The target is a DUF433 domain-containing protein from Flavobacteriaceae, or possibly one domain of it. Its binding site is a largely helical surface, bordered by loops, that mixes hydrophobic, polar and charged side chains.

Target sequence: MAKYQYHIVSNPETLLGKLVIKGTRISVEFVLKKLSESATIAKLAEQHGLDIEAIYAALDYAFARLSDKEELVS

Starting design, a 93-residue minibinder: DEELVIALKILIKMLKTKKAIKRAFKTIKRMYKILEKRIKDKDLLKLLFNTAKQSAKNDPKDFAYIARQWIKLFAKIMGLSAEEIEEEEEEEQ

A model of the two together, with the target as the first chain:
């Protein structure tokens, strides 16, 4: 079972089709953008009350998506 | 191409100096430029590359994690035989 499946969900209580960290409204995209700008994983987790493993899961999901067959140019 | 995977695996074990981190980041940059030709979602790829860039400046532990993900991604897309890139839970004082 892939690690991100425990933490990344499409939550019906949030915008449909938006991937979020379970139990929060914090999207995978938000996490990646913050890490790309200046945030550390520890600071981001602290600022939003997140489990560090949830942030790792957001990263894992993003990398897994890039390796999807449909995302490759042949 | 296998040389990039091997180099990054070795450099990840040595992320104690700015020189080693800089060399590891340059290896990721080479992976990025190769993958840019292979992956349709160039915006997501660039976003992930920027996470490596920032973590190399800010936090060696974050950078090591992200670098391991780059190895896995690169090996998978390039069809390389992946030796296990086991996360090592060492660190004693």
């Amino acid at each position: 079972m892939a690690k991100y499946q425990y933490h990344i969900v499409s939550n019906p209580e949030t915008l449909l089709g938006k991937l979020v960290i379970k139990g929060t409204r914090i999207s995978v995209e938000f996490v990646l953008k913050k890490l790309s700008e200046s945030a550390t994983i520890a600071k981001l987790a602290e600022q939003h009350g997140l489990d560090i493993e949830a942030i790792y899961a957001a990263l894992d999901y993003a990398f897994a998506r890039l390796s999807d067959k449909e995302e490759l140019v042949s | 191409d296998e040389e990039l995977v091997i180099a990054l695996k070795i450099l990840i074990k040595m992320l104690k100096t700015k020189k080693a981190i800089k060399r590891a980041f340059k290896t990721i940059k080479r992976m990025y430029k190769i993958l840019e030709k292979r992956i349709k979602d160039k915006d997501l790829l660039k976003l992930l590359f920027n996470t490596a860039k920032q973590s190399a400046k800010n936090d060696p532990k974050d950078f090591a994690y992200i670098a391991r993900q780059w190895i896995k991604l690169f090996a998978k897309i390039m069809g390389l035989s992946a030796e296990e890139i086991e996360e090592e839970e060492e660190e004693e004082q």

None of these binders has been made or assayed, and every structure and outcome here is a prediction.

The binder's helices 3 and 4 lie against the target's L32, L35, L59, A62, F63 and L66, while the end of helix 2 and the following loop run beside target residues E70 to V73. Each mutant is compared with the parent sequence, the best design up to that point. All mutations are in the binder.

The first mutant, L47Q/K61Q, leaves the modelled interface about as good as before. In helix 3, glutamine rests against the target's L32 as leucine did, and position 61 in helix 4 has no lasting contact with either side chain. Position 47 apparently tolerates a polar residue. Neither mutation is kept.

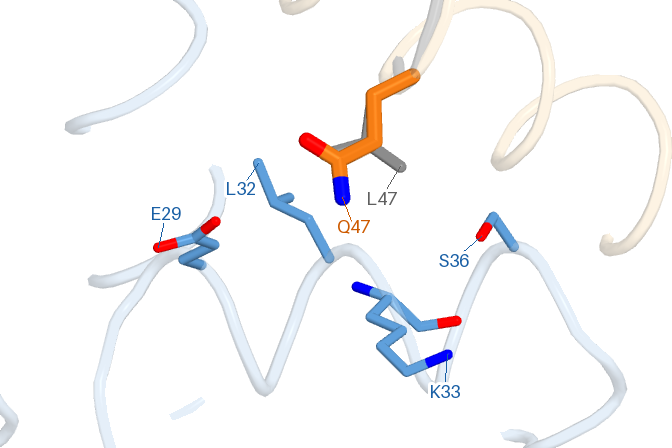
L47Q near the target's L32, K33 and S36, with the old side chain in gray, the new one in orange and target residues in blue. Dashes in these pictures mark polar contacts in a single prediction; the discussion ignores those that don't recur across predictions.

With L47F/L48M/Q54D/E87D, the modelled interface deteriorates. F47 shifts from the target's L32 to K33, and the shorter D54 still touches the target's S36 but no longer E37. M48 retains leucine's hydrophobic partners, and position 87 stays out of contact. Altered packing along helix 3 may be the cost, but no single mutation can be blamed.

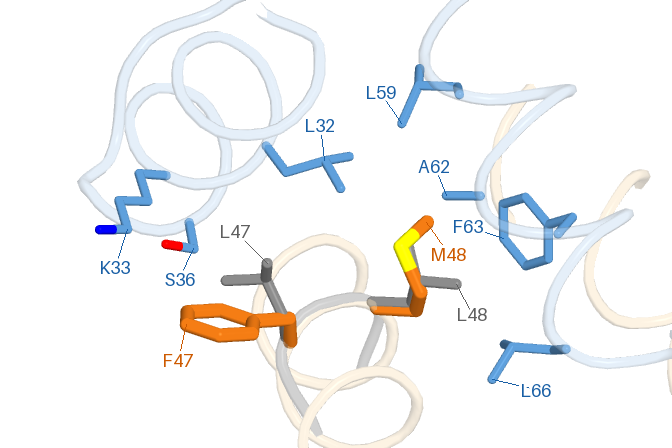
L48M and L47F beside the target's L32, K33, A62, F63 and L66.

L47K/L48T/D62Q/L73G is far inferior by the score, and the mutant cannot be placed on the target with confidence. In the parent, L48 and L73 both cover the target's F63 and L66, and D62 hydrogen-bonds to the backbone of its I41. Threonine is smaller and more polar than leucine, and glycine has no side chain, so much of that hydrophobic cover is probably lost.

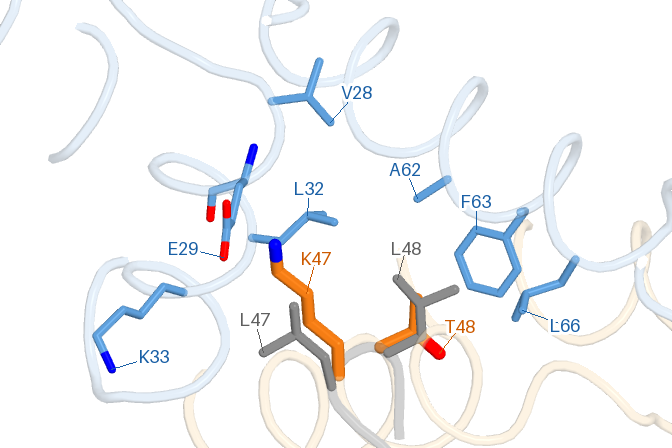
L48T and L47K laid onto the parent's pose, near the target's L32, K33, F63 and L66.

The modelled interface also deteriorates with L45V/L48Y. The shorter valine only grazes the target's L66, which L45 contacted steadily. Y48 keeps leucine's partners and adds hydrogen bonds to the target backbone at L59 and F63. These bonds may not compensate for a loosened contact or for fitting a large ring into a space that suits leucine.

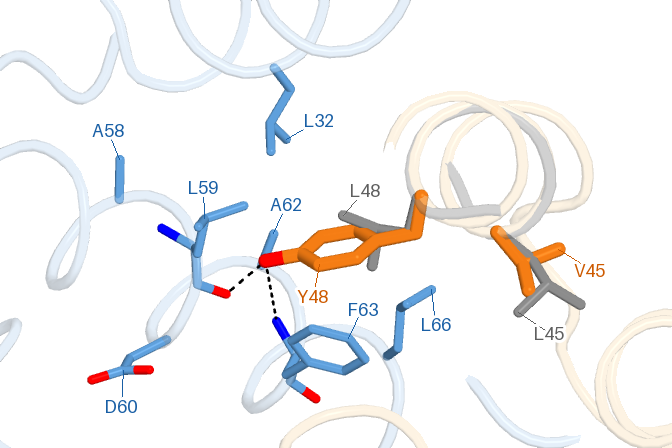
L48Y and L45V with the target's L32, L59, A62, F63 and L66.

The mutant T51I/Q69R improves the modelled interface. T51 in helix 3 touched the target's L35 and S36; isoleucine also reaches L32 and L59, although the binder's L48 gives up its own contact with L32. In helix 4, R69 stays against the target's F63 and adds a salt bridge to D60. Replacing a hydroxyl with hydrocarbon among leucines and pairing opposite charges are both plausible gains. This mutant becomes the parent sequence.

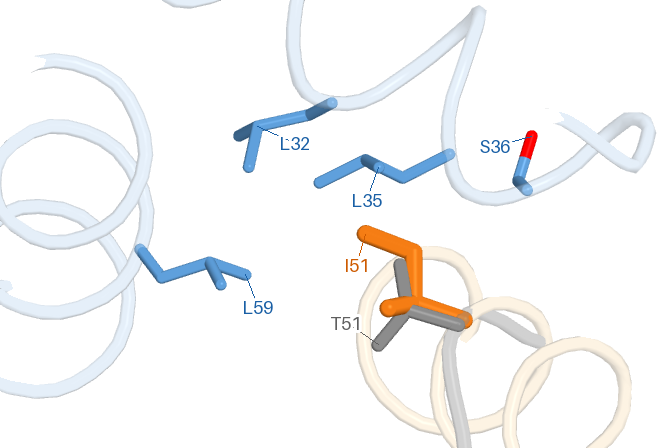
T51I among the target's L32, L35, S36 and L59.

With D41A/L45R/L48K/E92R, the modelled interface deteriorates sharply, and no reliable binding arrangement emerges. D41A removes a negative charge that lay near the target's E71, and E92 had no steady partner. The likelier trouble is that charged side chains replace the leucines facing the target's A62, F63 and L66, since burying a charge without a partner is costly.

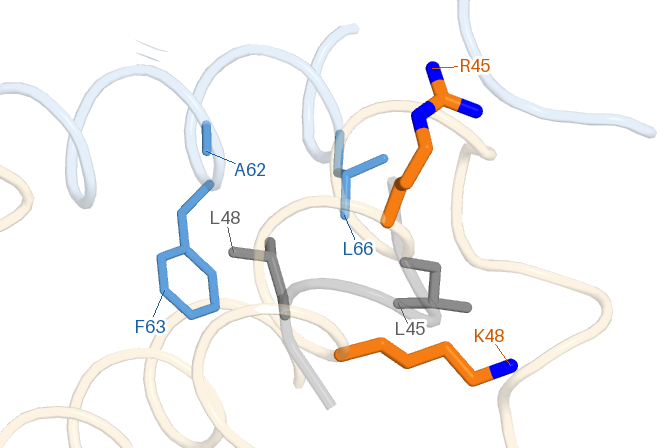
L48K and L45R laid onto the parent's pose, beside the target's A62, F63 and L66.

I39L/L45Y/L48P/L73I is likewise far inferior by the score. L39 moves from the target's L66 to E70, which Y45 also reaches, while P48 loses the target's A62 and I73 loses its S67. The binder's K40 no longer pairs with the backbone of the target's E71. Proline lacks the amide hydrogen needed within a helix, so it may distort helix 3 and disturb the adjoining loop.

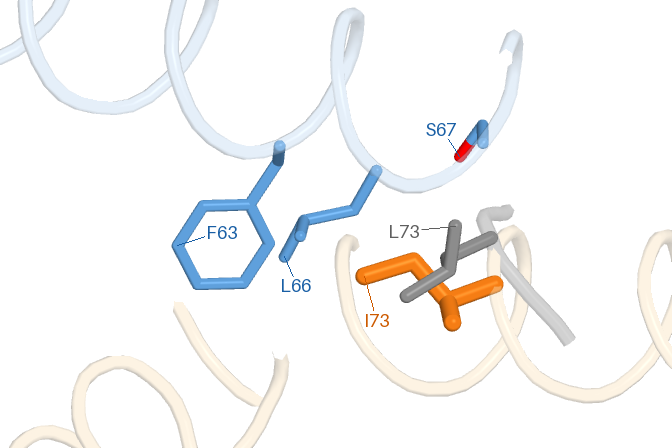
L73I next to the target's F63, L66 and S67.

Under I39D/L44F/N58H/Y65L, the modelled interface deteriorates. F44 extends its reach to the target's L32 and A62, but D39 leaves L66, and H58 touches S38 without asparagine's hydrogen bond. L65 keeps the target's Y56 while losing L59 and the hydrogen bond to D60. The binder's R38 and K40 also lose their backbone bonds to the target's E70 to V73 stretch, perhaps because I39 helped anchor the loop.

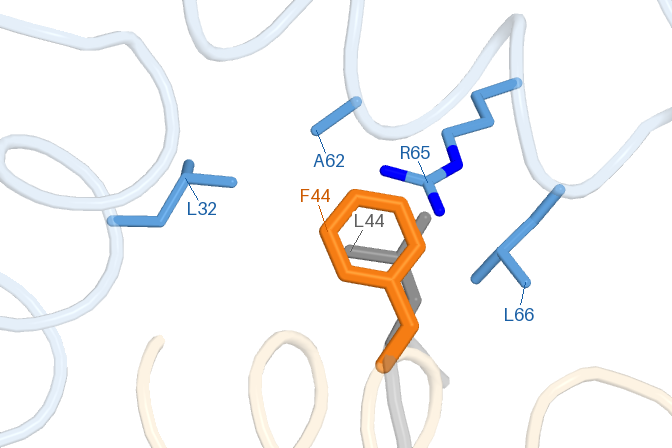
L44F with the target's L32, A62, R65 and L66.

L45Y/L47F/R69F/L73N is inferior to the parent by the score. Y45 stays on the target's L66, F47 spreads onto K33 and S36, and F69 trades the D60 salt bridge for packing. N73 hydrogen-bonds to the target's S67 and F63 backbone but abandons L66, and the binder's Y65 and I77 lose contacts too. A polar amide may be a poor substitute for leucine on this hydrophobic surface.

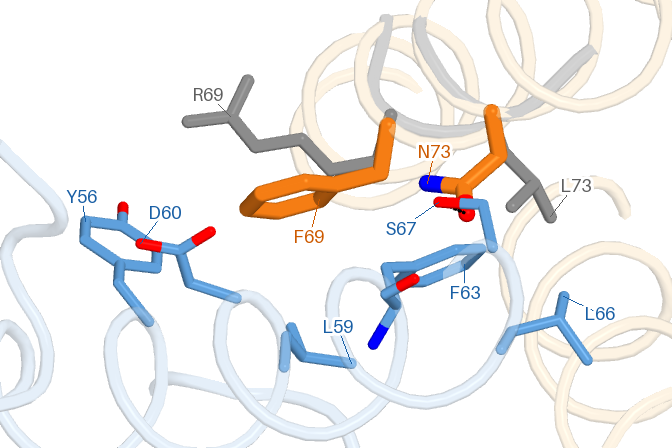
L73N and R69F near the target's L59, D60, F63, L66 and S67.

K37R/L47F/W70Y/E91L also makes the modelled interface deteriorate. Position 37 still just brushes the target's V73, F47 adds S36 to its L32 contact, Y70 meets F63 as tryptophan did, and position 91 remains unengaged. Elsewhere, the binder's K40 loses a hydrogen bond and its K76 gains one. These small differences do not clearly explain the result.

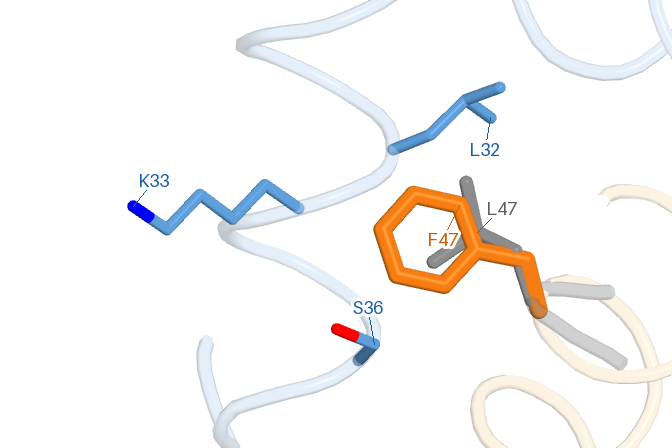
L47F beside the target's L32, K33 and S36.

The score is essentially unchanged for R38Y/R69V/E88Y/Q93H, and the parent is retained. Y38 keeps the bond to the target's V73, which joins backbone to backbone and so needs no particular side chain. Positions 88 and 93 have no steady partners. V69 touches the target's F63 but cannot form the D60 salt bridge, suggesting that the bridge is dispensable and that T51I supplied much of the earlier gain.

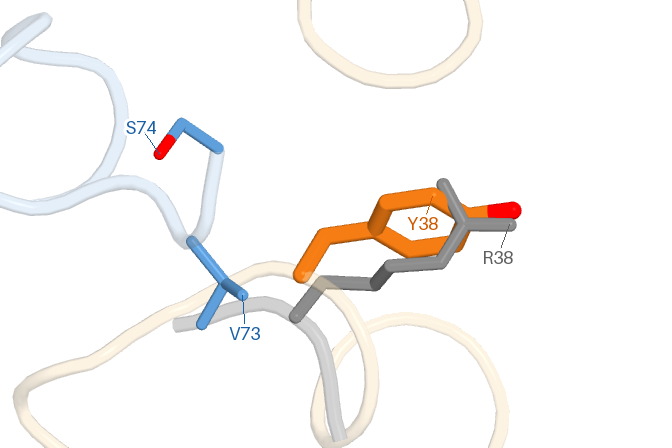
R38Y alongside the target's V73 and S74.

With A20G/Q54N/Y65R/K72R, the modelled interface improves. Q54 lay against the target's S36 and E37; the shorter N54 hydrogen-bonds to the backbone of L35 and A39 and touches S38. R65 keeps the target's Y56 and exchanges tyrosine's L59 and D60 contacts for a salt bridge to E53. The binder's N58 loses its hydrogen bond, while its D59 gains the target's T40.

Positions 20 and 72 make no steady contact, so the new polar pairings at 54 and 65 are the likely source of the gain, though their shares cannot be separated. All four mutations pass into the new parent sequence.

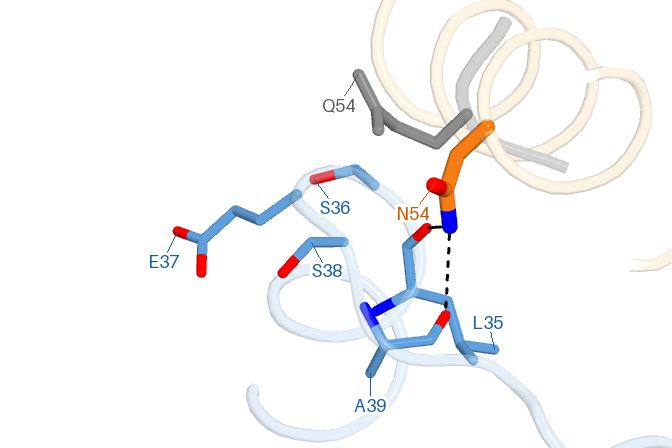
Q54N beside the target's L35, S36, E37, S38 and A39.

K76V/I77Q holds the modelled interface at about the same level. At the end of helix 4, valine gives up lysine's hydrogen bond to the target's S67. Q77 keeps isoleucine's contact with the target's L72 and bonds to the backbone of L66, S67 and D68. Loss and gain may cancel, and the parent stays.

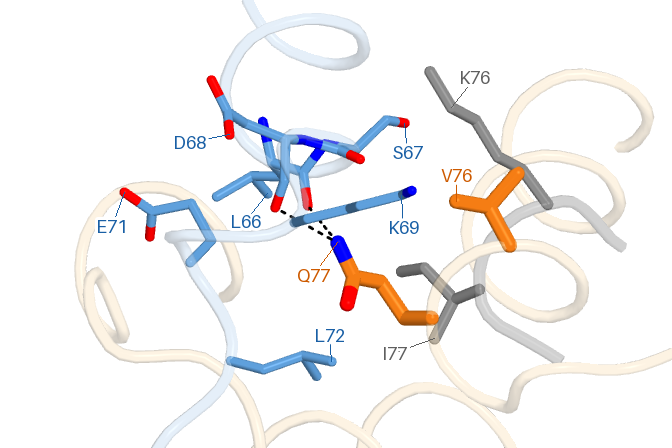
I77Q and K76V near the target's L66, S67, D68 and L72.

I34K/R38K is neither superior nor inferior by the score, and is not carried forward. Position 34 in helix 2 has no stable contact before or after. K38 preserves the backbone bond to the target's V73, again suggesting that the main chain does the work here.

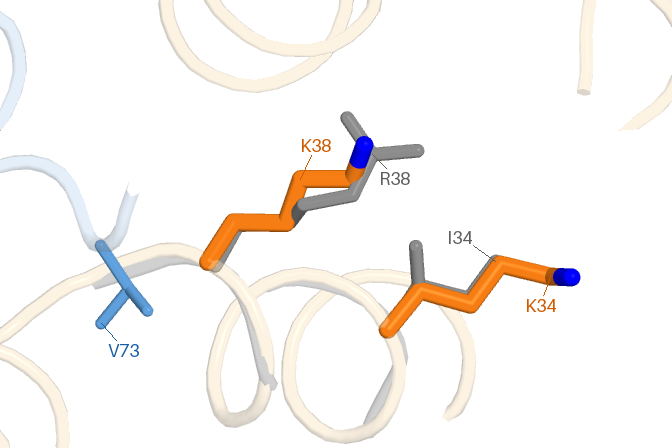
R38K and I34K with the target's V73.

Little changes in the score with D59S/I77V, so the parent stands. Serine touches the target's T40 as aspartate did, and valine keeps its L72 and adds S67. The binder's L47 and N50 lose the target's S36 as N54 gains it, and D62 loses a hydrogen bond to the target's Y56. These contacts seem able to rearrange at little net cost.

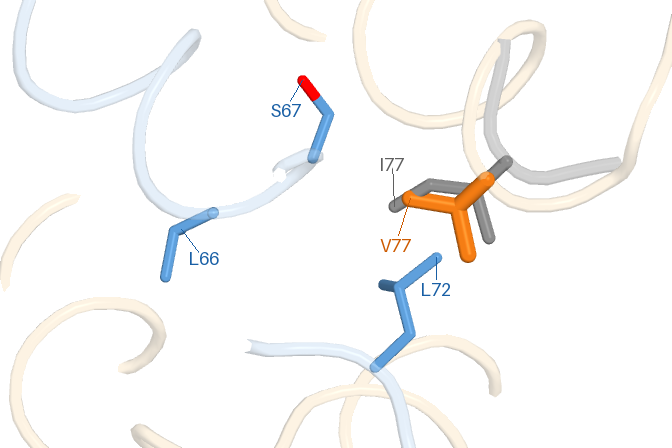
I77V beside the target's L66, S67 and L72.

For K40V/L45Q, the modelled interface is again comparable to the parent's, and neither mutation is adopted. V40 loses the hydrogen bond to the target's E70 and the V73 contact but preserves the backbone pairing with E71. Q45 still meets the target's L66, so an uncharged polar side chain of sufficient reach can apparently replace this leucine.

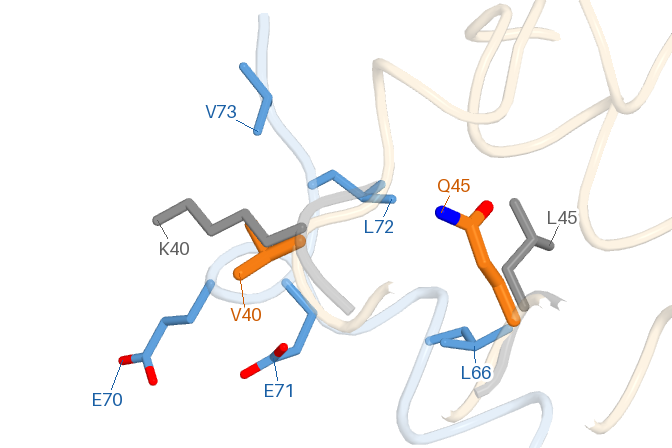
K40V and L45Q near the target's L66 and E70 to V73.

L48G/R69E causes the modelled interface to deteriorate. Glycine loses the target's A62 and L66 and scarcely reaches F63. E69 puts a negative charge beside the target's D60, and the binder's R65 switches its salt bridge from E53 to D60. Both a hydrophobic gap and charge repulsion are plausible penalties.

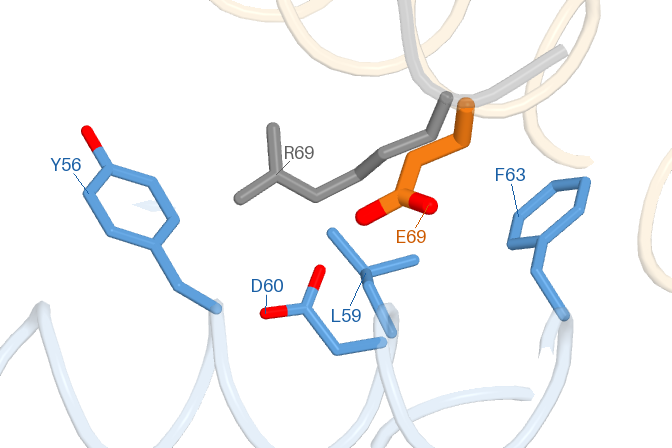
R69E near the target's Y56, L59, D60 and F63.

L44E/L47F/N58Q/R69P is inferior by the score. E44 gains a salt bridge to the target's R65 and Q58 touches its T40, but F47 leaves L32, and P69 keeps only F63, losing Y56 and D60. The binder's L48 also loses the target's L66. Because valine is tolerated at 69, proline's strain on helix 4 is a likelier cost than the missing salt bridge alone.

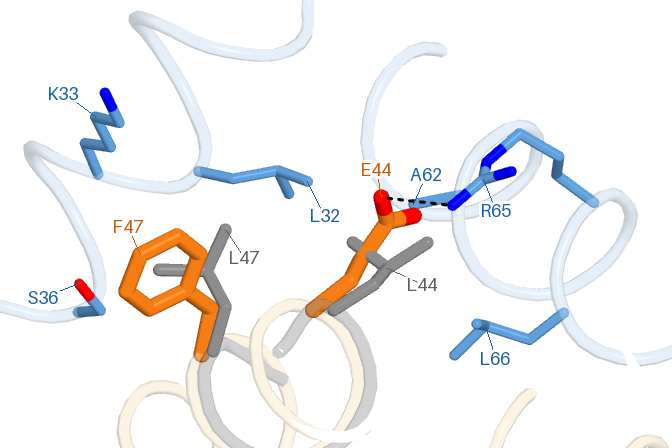
L44E and L47F with the target's L32, S36, R65 and L66.

The best design overall carries A20G/T51I/Q54N/Y65R/Q69R/K72R. It is superior to the start by the score, and its interface is predicted with confidence.

Final sequence: DEELVIALKILIKMLKTKKGIKRAFKTIKRMYKILEKRIKDKDLLKLLFNIAKNSAKNDPKDFARIARRWIRLFAKIMGLSAEEIEEEEEEEQ

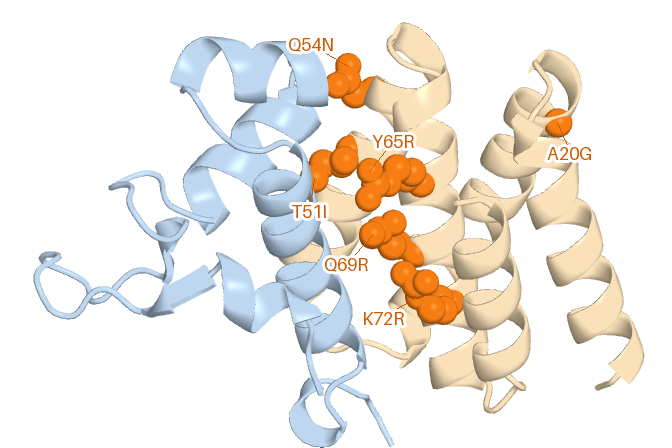
The final complex, with the target in pale blue, the binder in pale orange and the side chains that differ from the start as orange spheres.

For this target, the predictions favor a hydrophobic center built from binder helices 3 and 4. Leucines at 48 and 73 cover the target's F63 and L66, supported by I39, L44 and W70, while isoleucine at 51 fits among the target's L32, L35 and L59. Every mutant that replaces L48 or L73 fares worse, although each carries other mutations too.

Around that center, the predictions favor asparagine at 54 for the target backbone at L35 and A39, and arginine at 65 for the target's E53. Position 69 suits arginine facing the target's D60 but also accepts valine. Positions 38 and 40 bond mainly through their backbones and tolerate other side chains, as do 59, 76 and 77 at the margins, and glutamine is acceptable at 45 or 47.

The predictions disfavor charges or gaps in the hydrophobic center, an acidic residue beside the target's D60, and proline in either contacting helix. Phenylalanine at 47 appears only in inferior mutants, though never alone. Extra hydrogen bonds or salt bridges do not rescue the mutants that disturb the central packing.